Binding this site on the HPt domain-containing protein from Geoalkalibacter meant solving a problem of mixed chemistry: the helical surface had leucine and isoleucine side chains to be covered, with acidic and other polar groups right beside them that are costly to bury without a partner. Every structure and binding effect described here was predicted by computation, and none was measured.

Target sequence: MSSNTLPPPVDLTDLIEDLGSQKSVISSLIEQFNIDCPRYVRTLNEAICQKDGAKIEKTAHSMKSLLGIFQALQAYALAEEVEQRGRENKFEGIDALAVELNQEVERVQTYLARF

Starting binder, a 74-residue minibinder: HPRDRRDEDEDDEERRRRRRRRFDVEDIFDWLINFVERLFGRNGGGGNGPDIRELLRALARFLFRIARKFRRRR

Co-folded model of the target and the binder:
Amino acid sequence: MSSNTLPPPVDLTDLIEDLGSQKSVISSLIEQFNIDCPRYVRTLNEAICQKDGAKIEKTAHSMKSLLGIFQALQAYALAEEVEQRGRENKFEGIDALAVELNQEVERVQTYLARF
Amino acid sequence: HPRDRRDEDEDDEERRRRRRRRFDVEDIFDWLINFVERLFGRNGGGGNGPDIRELLRALARFLFRIARKFRRRR
């Protein structure tokens, strides 16, 4: 029963502790995430199609920054792997990795929409 | 004793690997600064001058908490 539980896609504990007295700030952070993150996903997919390792690295790095705010550790780890592959110009299997990242980012967005 | 060939190149690589596995607090800070600039905006941007200092202090506390949390887990 308990073994079927997925971990939450984010951890908002620290964000709420330090910014929770300013609830409009947390809402605005989430809103900005929802604006920026789809753009980063599109830019990343384009860079992968172009095999542009530097752009893959830069875009994945920007995604890590957003994901770190919400401590979205699973998505963060995937973005970190994509960043590394961009840095090293290693494109084998990167499409599948990007699909995993995009799916986990969608989990993050869905979770944050409830707040 | 002798540490001349082992420590310089391998330490640099290991430091780079450890750095990659952390949250990069500096990049989060840069994004947050840009966010604050958008929030307090150019035109009619809320007129919330006193709140920006308090917000920056709260963001600094948040960033230090994250940095300590992930450093300690190592």

The binder presented two helices to the site. Each mutant was built on the best design so far, the parent, and compared with it. Residues belong to the binder unless I mark them as the target's.

F35->L/F70->E changed one aromatic on each helix. F35 had rested on target S28, L29 and Q32, and F70 on target Q71 and L73. This mutant was predicted to be a weaker binder than the parent and was dropped. It had no reliable docked structure, but losing two rings and putting a charge near a target leucine could plausibly have cost packing.

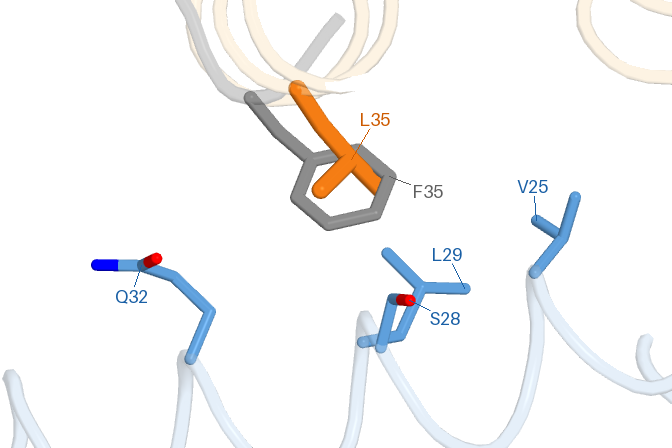
F35->L beside target V25, S28, L29 and Q32, with the old side chain in gray, the new one in orange and target residues in blue. Only one of the repeated predictions is pictured each time, with dashes for its possible hydrogen bonds; some don't hold up in repeat predictions, and the text doesn't count them.

R21->W/L39->I involved first-helix residues that only grazed target E80 and S28, respectively. With these changes, the parent was predicted to be roughly matched as a binder, so it stayed. Neither new side chain kept a steady contact, suggesting that little had been given up or added.

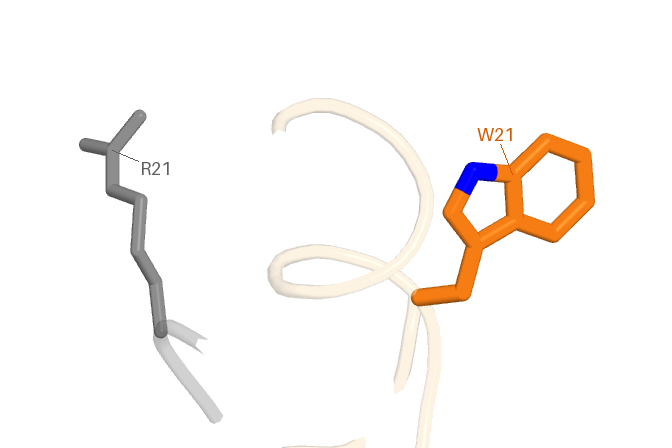
R21->W, with the old binder laid onto the new pose and no target residue near enough to draw.

L55->V/F62->Y/I66->L reworked the second helix. L55 had touched target V25, F62 had lain against target D14, L15, D18 and I69, and I66 had brushed target G68 and Q71. Predicted affinity was gained, and this mutant became the parent. V55 kept its contact, L66 settled against target Q71, and A58 now reached target L19. Y62 still covered target D14, L15 and D18 while hydrogen bonding to target Q71 and the backbone of target I69. A ring with a polar tip seemed well suited to this half-polar spot, although the three changes shared the credit.

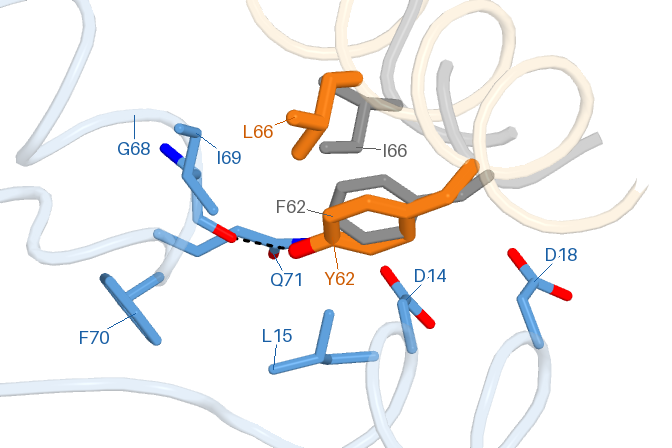
F62->Y and I66->L among target D14, L15, D18, I69 and Q71.

In D27->S/F35->Y, both on the first helix, the aspartate had been hydrogen bonded to target H61 and the phenylalanine had covered target V25, S28 and L29. The mutant was no different from the parent in predicted binding and was not kept. S27 still touched target H61 but bonded to target S65 instead, and Y35 added a hydrogen bond to target S28. Such exposed bonds may have been worth little more than the bonds to water they replaced.

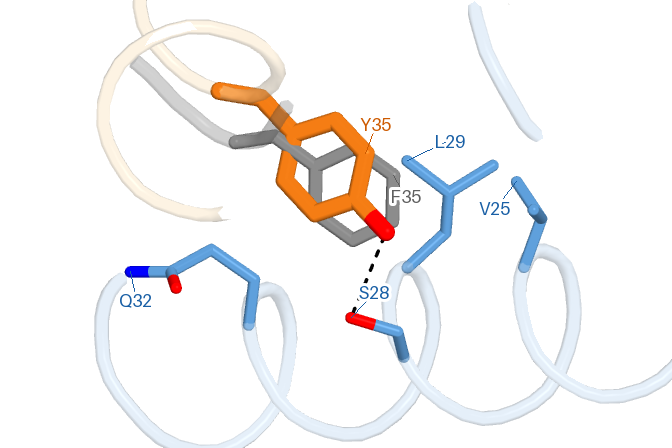
F35->Y with target V25, S28, L29 and Q32.

N34->R/G49->P/R72->K altered the first helix, the connecting loop and the second helix, at positions without steady target contact. The modelled mutant about equalled the parent, which was retained. The replacements stayed clear of the target too, the likely reason so little changed.

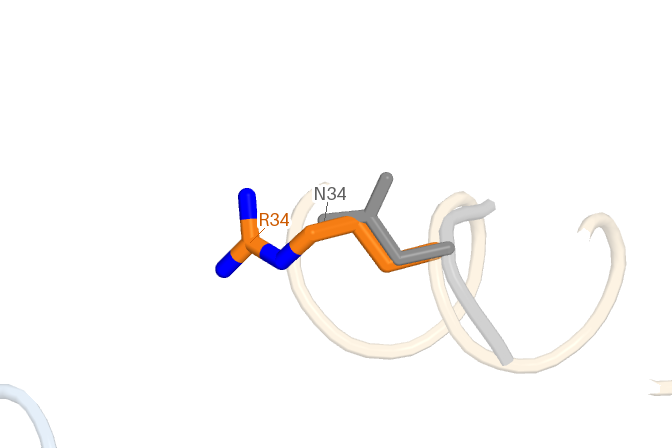
N34->R, with no target residue close enough to show.

F23->N/W31->D/L59->F replaced three hydrophobic residues. F23 had touched target Y76, and L59 target L19. W31 had spanned target L29, Q32, L66 and I69, with a hydrogen bond to target D36. A great deal of predicted affinity was lost, and the mutant was discarded without a dependable pose. I suspected D31 most, since it would put a carboxylate in a greasy patch near another carboxylate, but it was not tested alone.

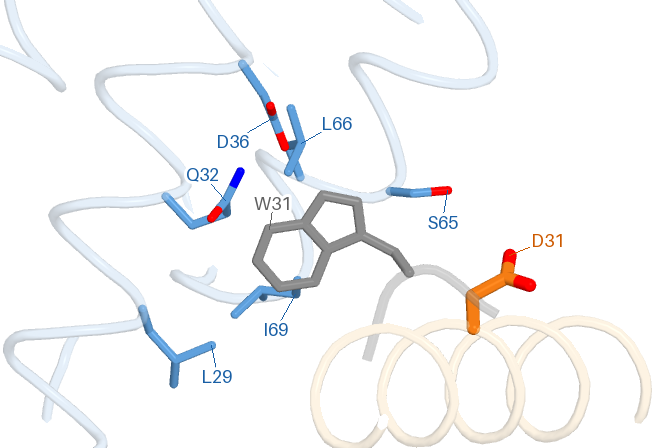
W31->D laid onto the earlier design's pose, near target L29, Q32, D36, L66 and I69.

W31->T/R38->E/F70->M changed that same tryptophan, an arginine that skimmed target Q32, and the ring lying on target Q71 and L73. This mutant was a weaker predicted binder, so the parent stood. T31 only grazed target S65, L66 and I69, E38 remained marginal, and M70 lay against target Y76. D24 gained a salt bridge to target K64, but like charges also drew together nearby. Threonine was probably too small to cover the patch.

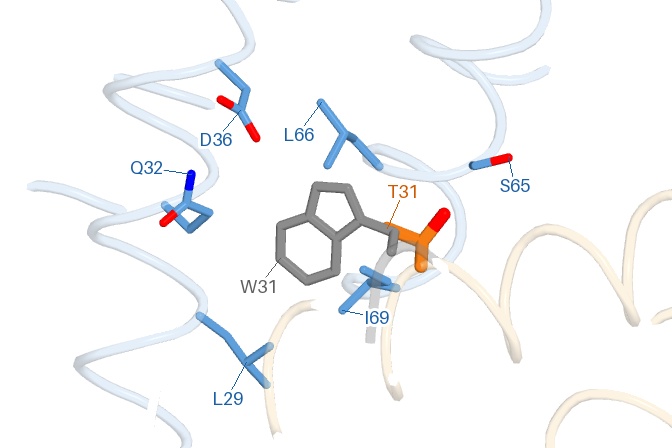
W31->T with target L29, Q32, D36, S65, L66 and I69.

F23->Q/L39->F acted at both ends of the first helix's contact face, where F23 had leaned on target Y76 and L39 had scarcely reached target V25 and S28. The parent was outperformed in the prediction, and this mutant replaced it. Q23 made no steady contact, whereas F39 lay across target S24, V25 and S28. D24 paired with target K64, though it also approached target E80, and R20 neared target R87. Y62 lost its bond to target Q71, and F70 left target L73. The ring's longer reach at 39 was a plausible source of the gain, given that isoleucine had made no lasting contact there.

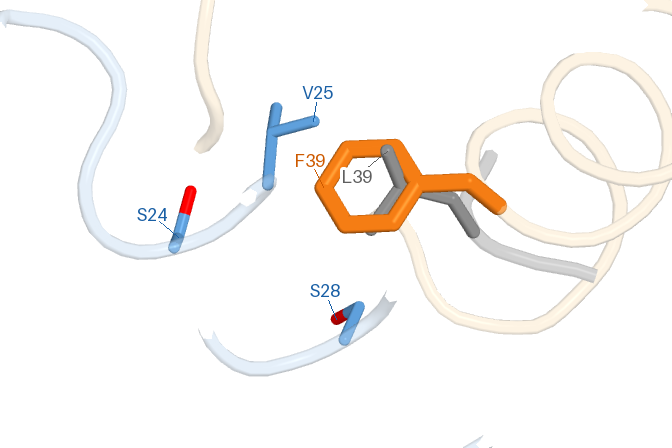
L39->F beside target S24, V25 and S28.

P2->D/F35->Y/F64->R combined changes at two positions away from the target with one at the ring covering target V25, S28 and L29. Predicted affinity fell, and the changes were dropped. D2 and R64 found no partners. Y35 hydrogen bonded to target S28 and the backbone of target V25, while F39 lost target S24. The hydroxyl may have disturbed the neighboring ring, or removing F64 may have affected the binder's own fold.

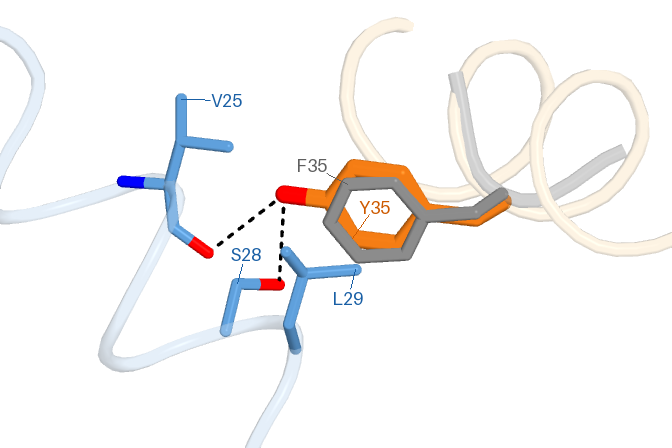
F35->Y with target V25, S28 and L29.

D24->E/L32->M/A58->M changed an aspartate paired with target K64 but close to target E80 and E83, a leucine on target I69, and an alanine on target L19. The mutant was computed to bind more weakly than the parent and was set aside. E24 kept the salt bridge and escaped the nearby acids, and M58 reached target Q22 as well as L19. M32, however, lost target I69, and that loss may have outweighed the rest.

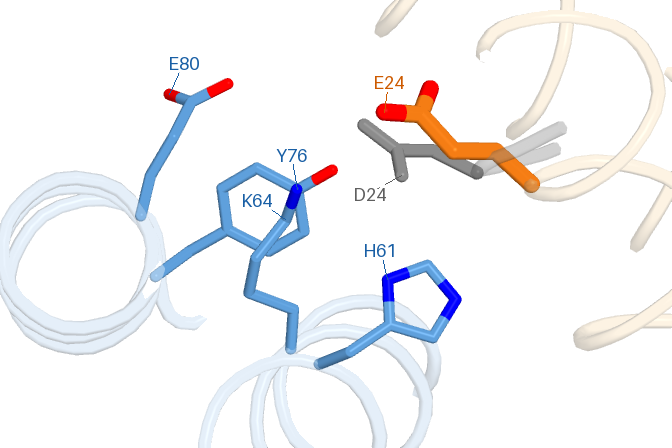
D24->E near target H61, K64, Y76 and E80.

F35->Y/V36->L paired the ring on target V25, S28 and L29 with a neighbor that had no regular target contact. The parent remained the better predicted binder and was kept. Y35 bonded to the backbone of target V25, L36 stayed off the target, and F39 again lost target S24. Y62 picked up target L19 and F70 regained target L73, so the contacts did not clearly explain the decline.

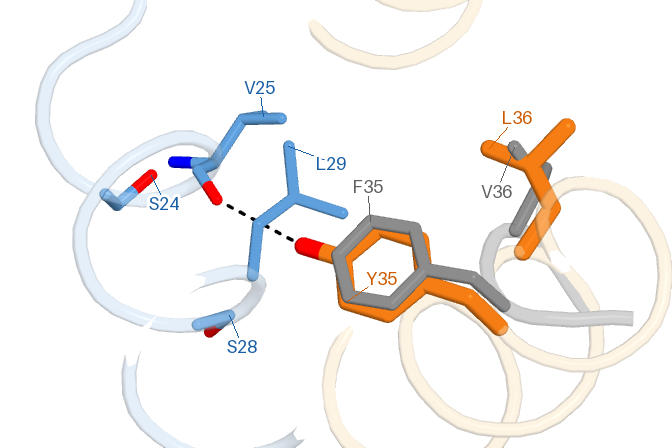
F35->Y and V36->L with target S24, V25, S28 and L29.

F35->Y/A58->M brought together changes at the same ring and at the alanine facing target L19. Modelled affinity was lost, and the parent stayed. Y35 bonded to target S28 and the V25 backbone, M58 extended to target Q22, and F39 once more slipped off target S24. That recurring slip hinted that tyrosine in this orientation interfered with F39, although methionine at 58 had now appeared in two weaker mutants as well.

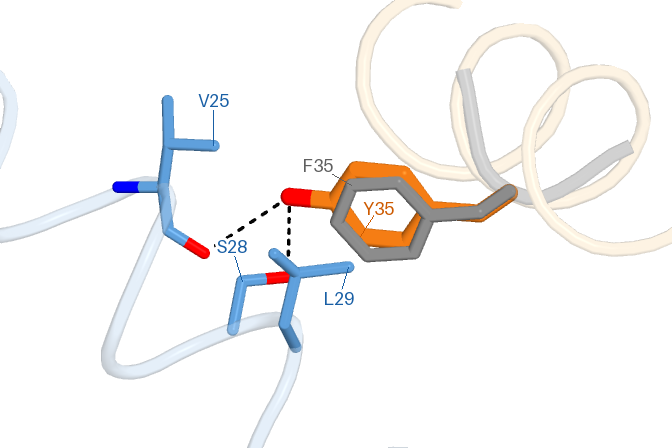
F35->Y next to target V25, S28 and L29.

I28->V/A58->P changed one residue in each helix, the first touching target S65 and the second target L19. This mutant was a far weaker predicted binder and was rejected. Both contacts survived, but L32 came away from target I69. Contacts alone hardly accounted for so large a drop. Proline lacks the backbone NH that a helix needs, so distortion of the second helix was a reasonable guess.

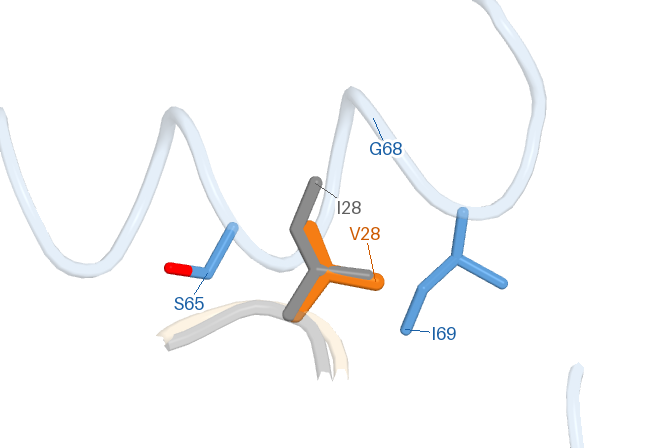
I28->V beside target S65, G68 and I69.

F35->L/F70->V swapped two rings for aliphatic side chains. F35 had covered target V25, S28 and L29, and F70 by now rested on target Y76. The parent was predicted to be much the better binder and was retained. No trustworthy pose emerged. Since this pair of changes added no charge, lost aromatic surface seemed the likelier cause, though the two positions could not be separated.

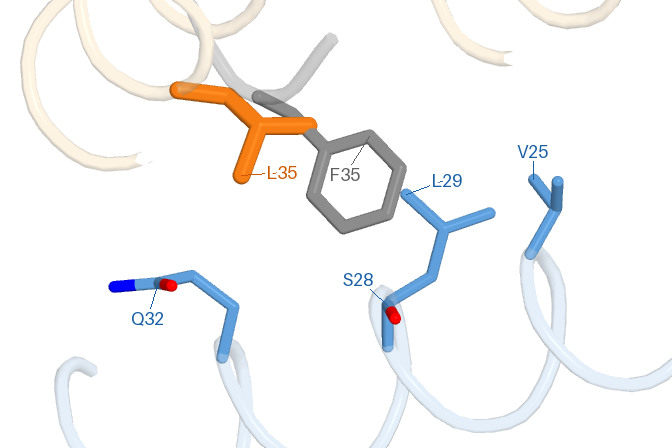
F35->L with target V25, S28, L29 and Q32.

P50->H/Y62->G/L66->D changed a loop proline that brushed target Q22, S24 and V25, the tyrosine bridging target D14, L15, D18 and I69, and the leucine on target Q71. Predicted affinity dropped sharply, and the mutant was abandoned with its placement uncertain. Glycine would remove both the ring and its hydrogen bond while loosening the helix, and aspartate would bring negative charge toward an already acidic region.

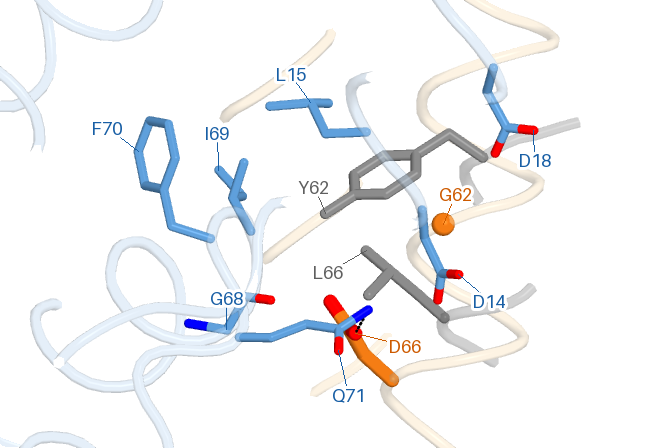
Y62->G and L66->D near target D14, L15, D18, I69 and Q71.

I28->E/A58->S/L59->H put polar groups where I28 had met target S65 and both A58 and L59 had met target L19. The mutant was expected to bind far more weakly than the parent and was not carried forward. It could not be placed with confidence. Burying polar side chains without good partners probably cost too much.

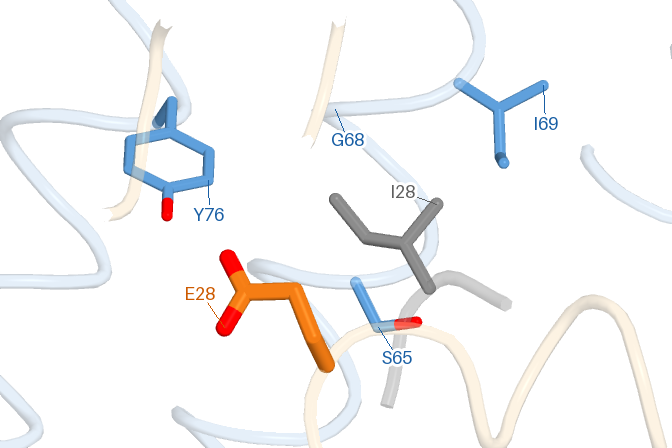
I28->E with target S65, G68, I69 and Y76.

L32->N/Y62->T changed two residues that approached target I69 from different helices, with Y62 also covering target D14, L15 and D18. The parent was by far the better binder in the prediction and stayed. This mutant also lacked a reliable pose. Short polar side chains presumably could neither shield the target's isoleucine nor reach its backbone.

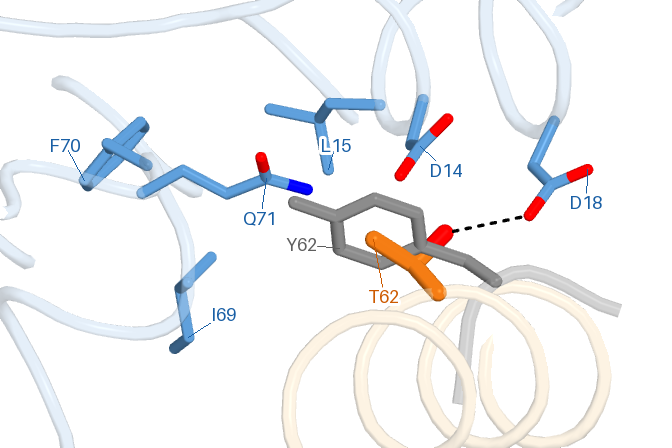
Y62->T among target D14, L15, D18, I69 and Q71.

F39->Y/Y62->L changed the ring on target S24, V25 and S28 along with the tyrosine bonded to the backbone of target I69. Computed affinity was lost, so neither change was kept. Y39 held its packing and added a hydrogen bond to target S24, and new bonds formed from D24 to target Y76 and from W31 to target D36. L62 still covered target D14, L15 and D18, with a backbone hydrogen bond to the last, but no longer reached target I69. That missing link looked like the best explanation.

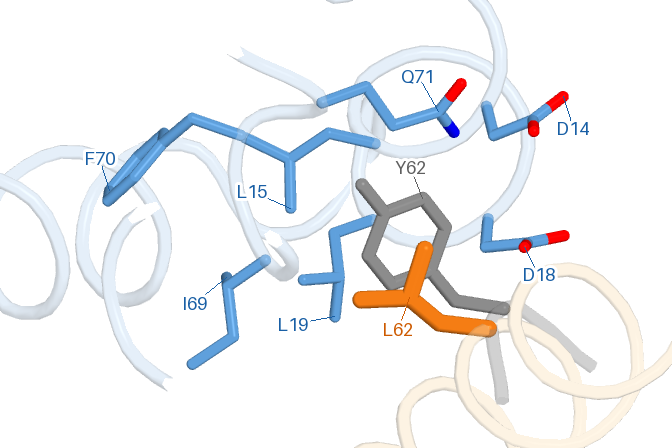
Y62->L with target D14, L15, D18, L19, I69 and Q71.

W31->L/F35->Y changed residues one helical turn apart. W31 had occupied target L29, Q32, L66 and I69, and F35 had lain on target V25, S28 and L29. This mutant was a stronger predicted binder and became the parent. L31 sat on target S65, L66 and I69, while Y35 moved into the tryptophan's former patch and hydrogen bonded to target D36. L32 gained target L29 and R38 bonded to target Q32, although L59 left target L19. The changes appeared to cooperate: tyrosine had never come with a gain while W31 remained, and the smaller leucine seemingly made room for it while preserving hydrophobic cover.

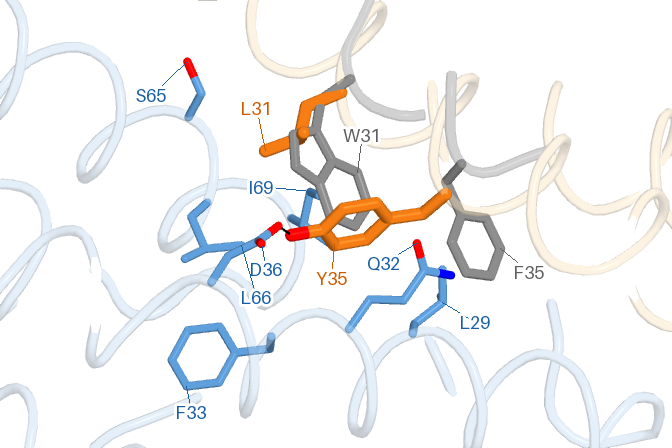
W31->L and F35->Y among target L29, Q32, D36, S65, L66 and I69.

That mutant was the best overall, with a confidently modelled interface and far better predicted binding than the start. It carried F23->Q/W31->L/F35->Y/L39->F/L55->V/F62->Y/I66->L.

Final binder: HPRDRRDEDEDDEERRRRRRRRQDVEDIFDLLINYVERFFGRNGGGGNGPDIREVLRALARYLFRLARKFRRRR

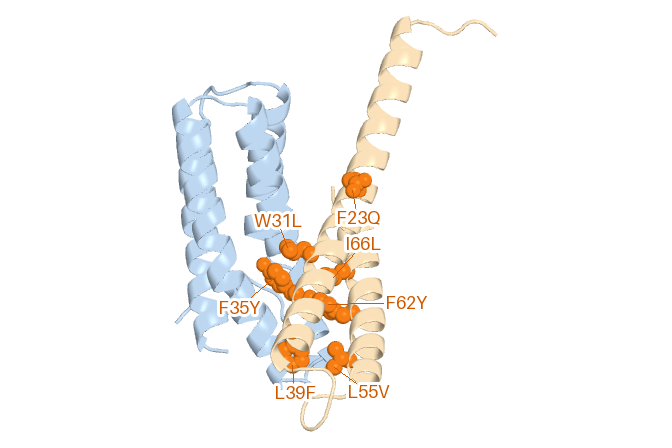
The final complex, with the target in pale blue, the binder in pale orange and side chains that differ from the start as orange spheres.

For this target, the predictions favored hydrophobic cover over target L29, L66 and I69, supplied by I28, L31, L32 and Y35, with the tyrosine also bonding to target D36. They favored that tyrosine only in combination with leucine at 31. A second tyrosine at 62 covered target L15 and reached the backbone of target I69. Phenylalanines suited the flanks, at 39 over target V25 and at 70 over target L73 and Y76, while alanine sufficed at 58 against target L19. Around the edge, the best model paired R61, R65 and K69 with the acidic stretch from target D11 to D18, and D24 with target K64, though the value of those pairs was never isolated.

The things to avoid, judging from mutants that all combined several changes, were charged or small polar residues in the hydrophobic center, loss of the rings at 35, 62 or 70, and proline or glycine within the second helix. Extra hydrogen bonds did not reliably improve predicted binding. The predictions favored hydroxyls that found a partner while the ring and its neighbors stayed well packed.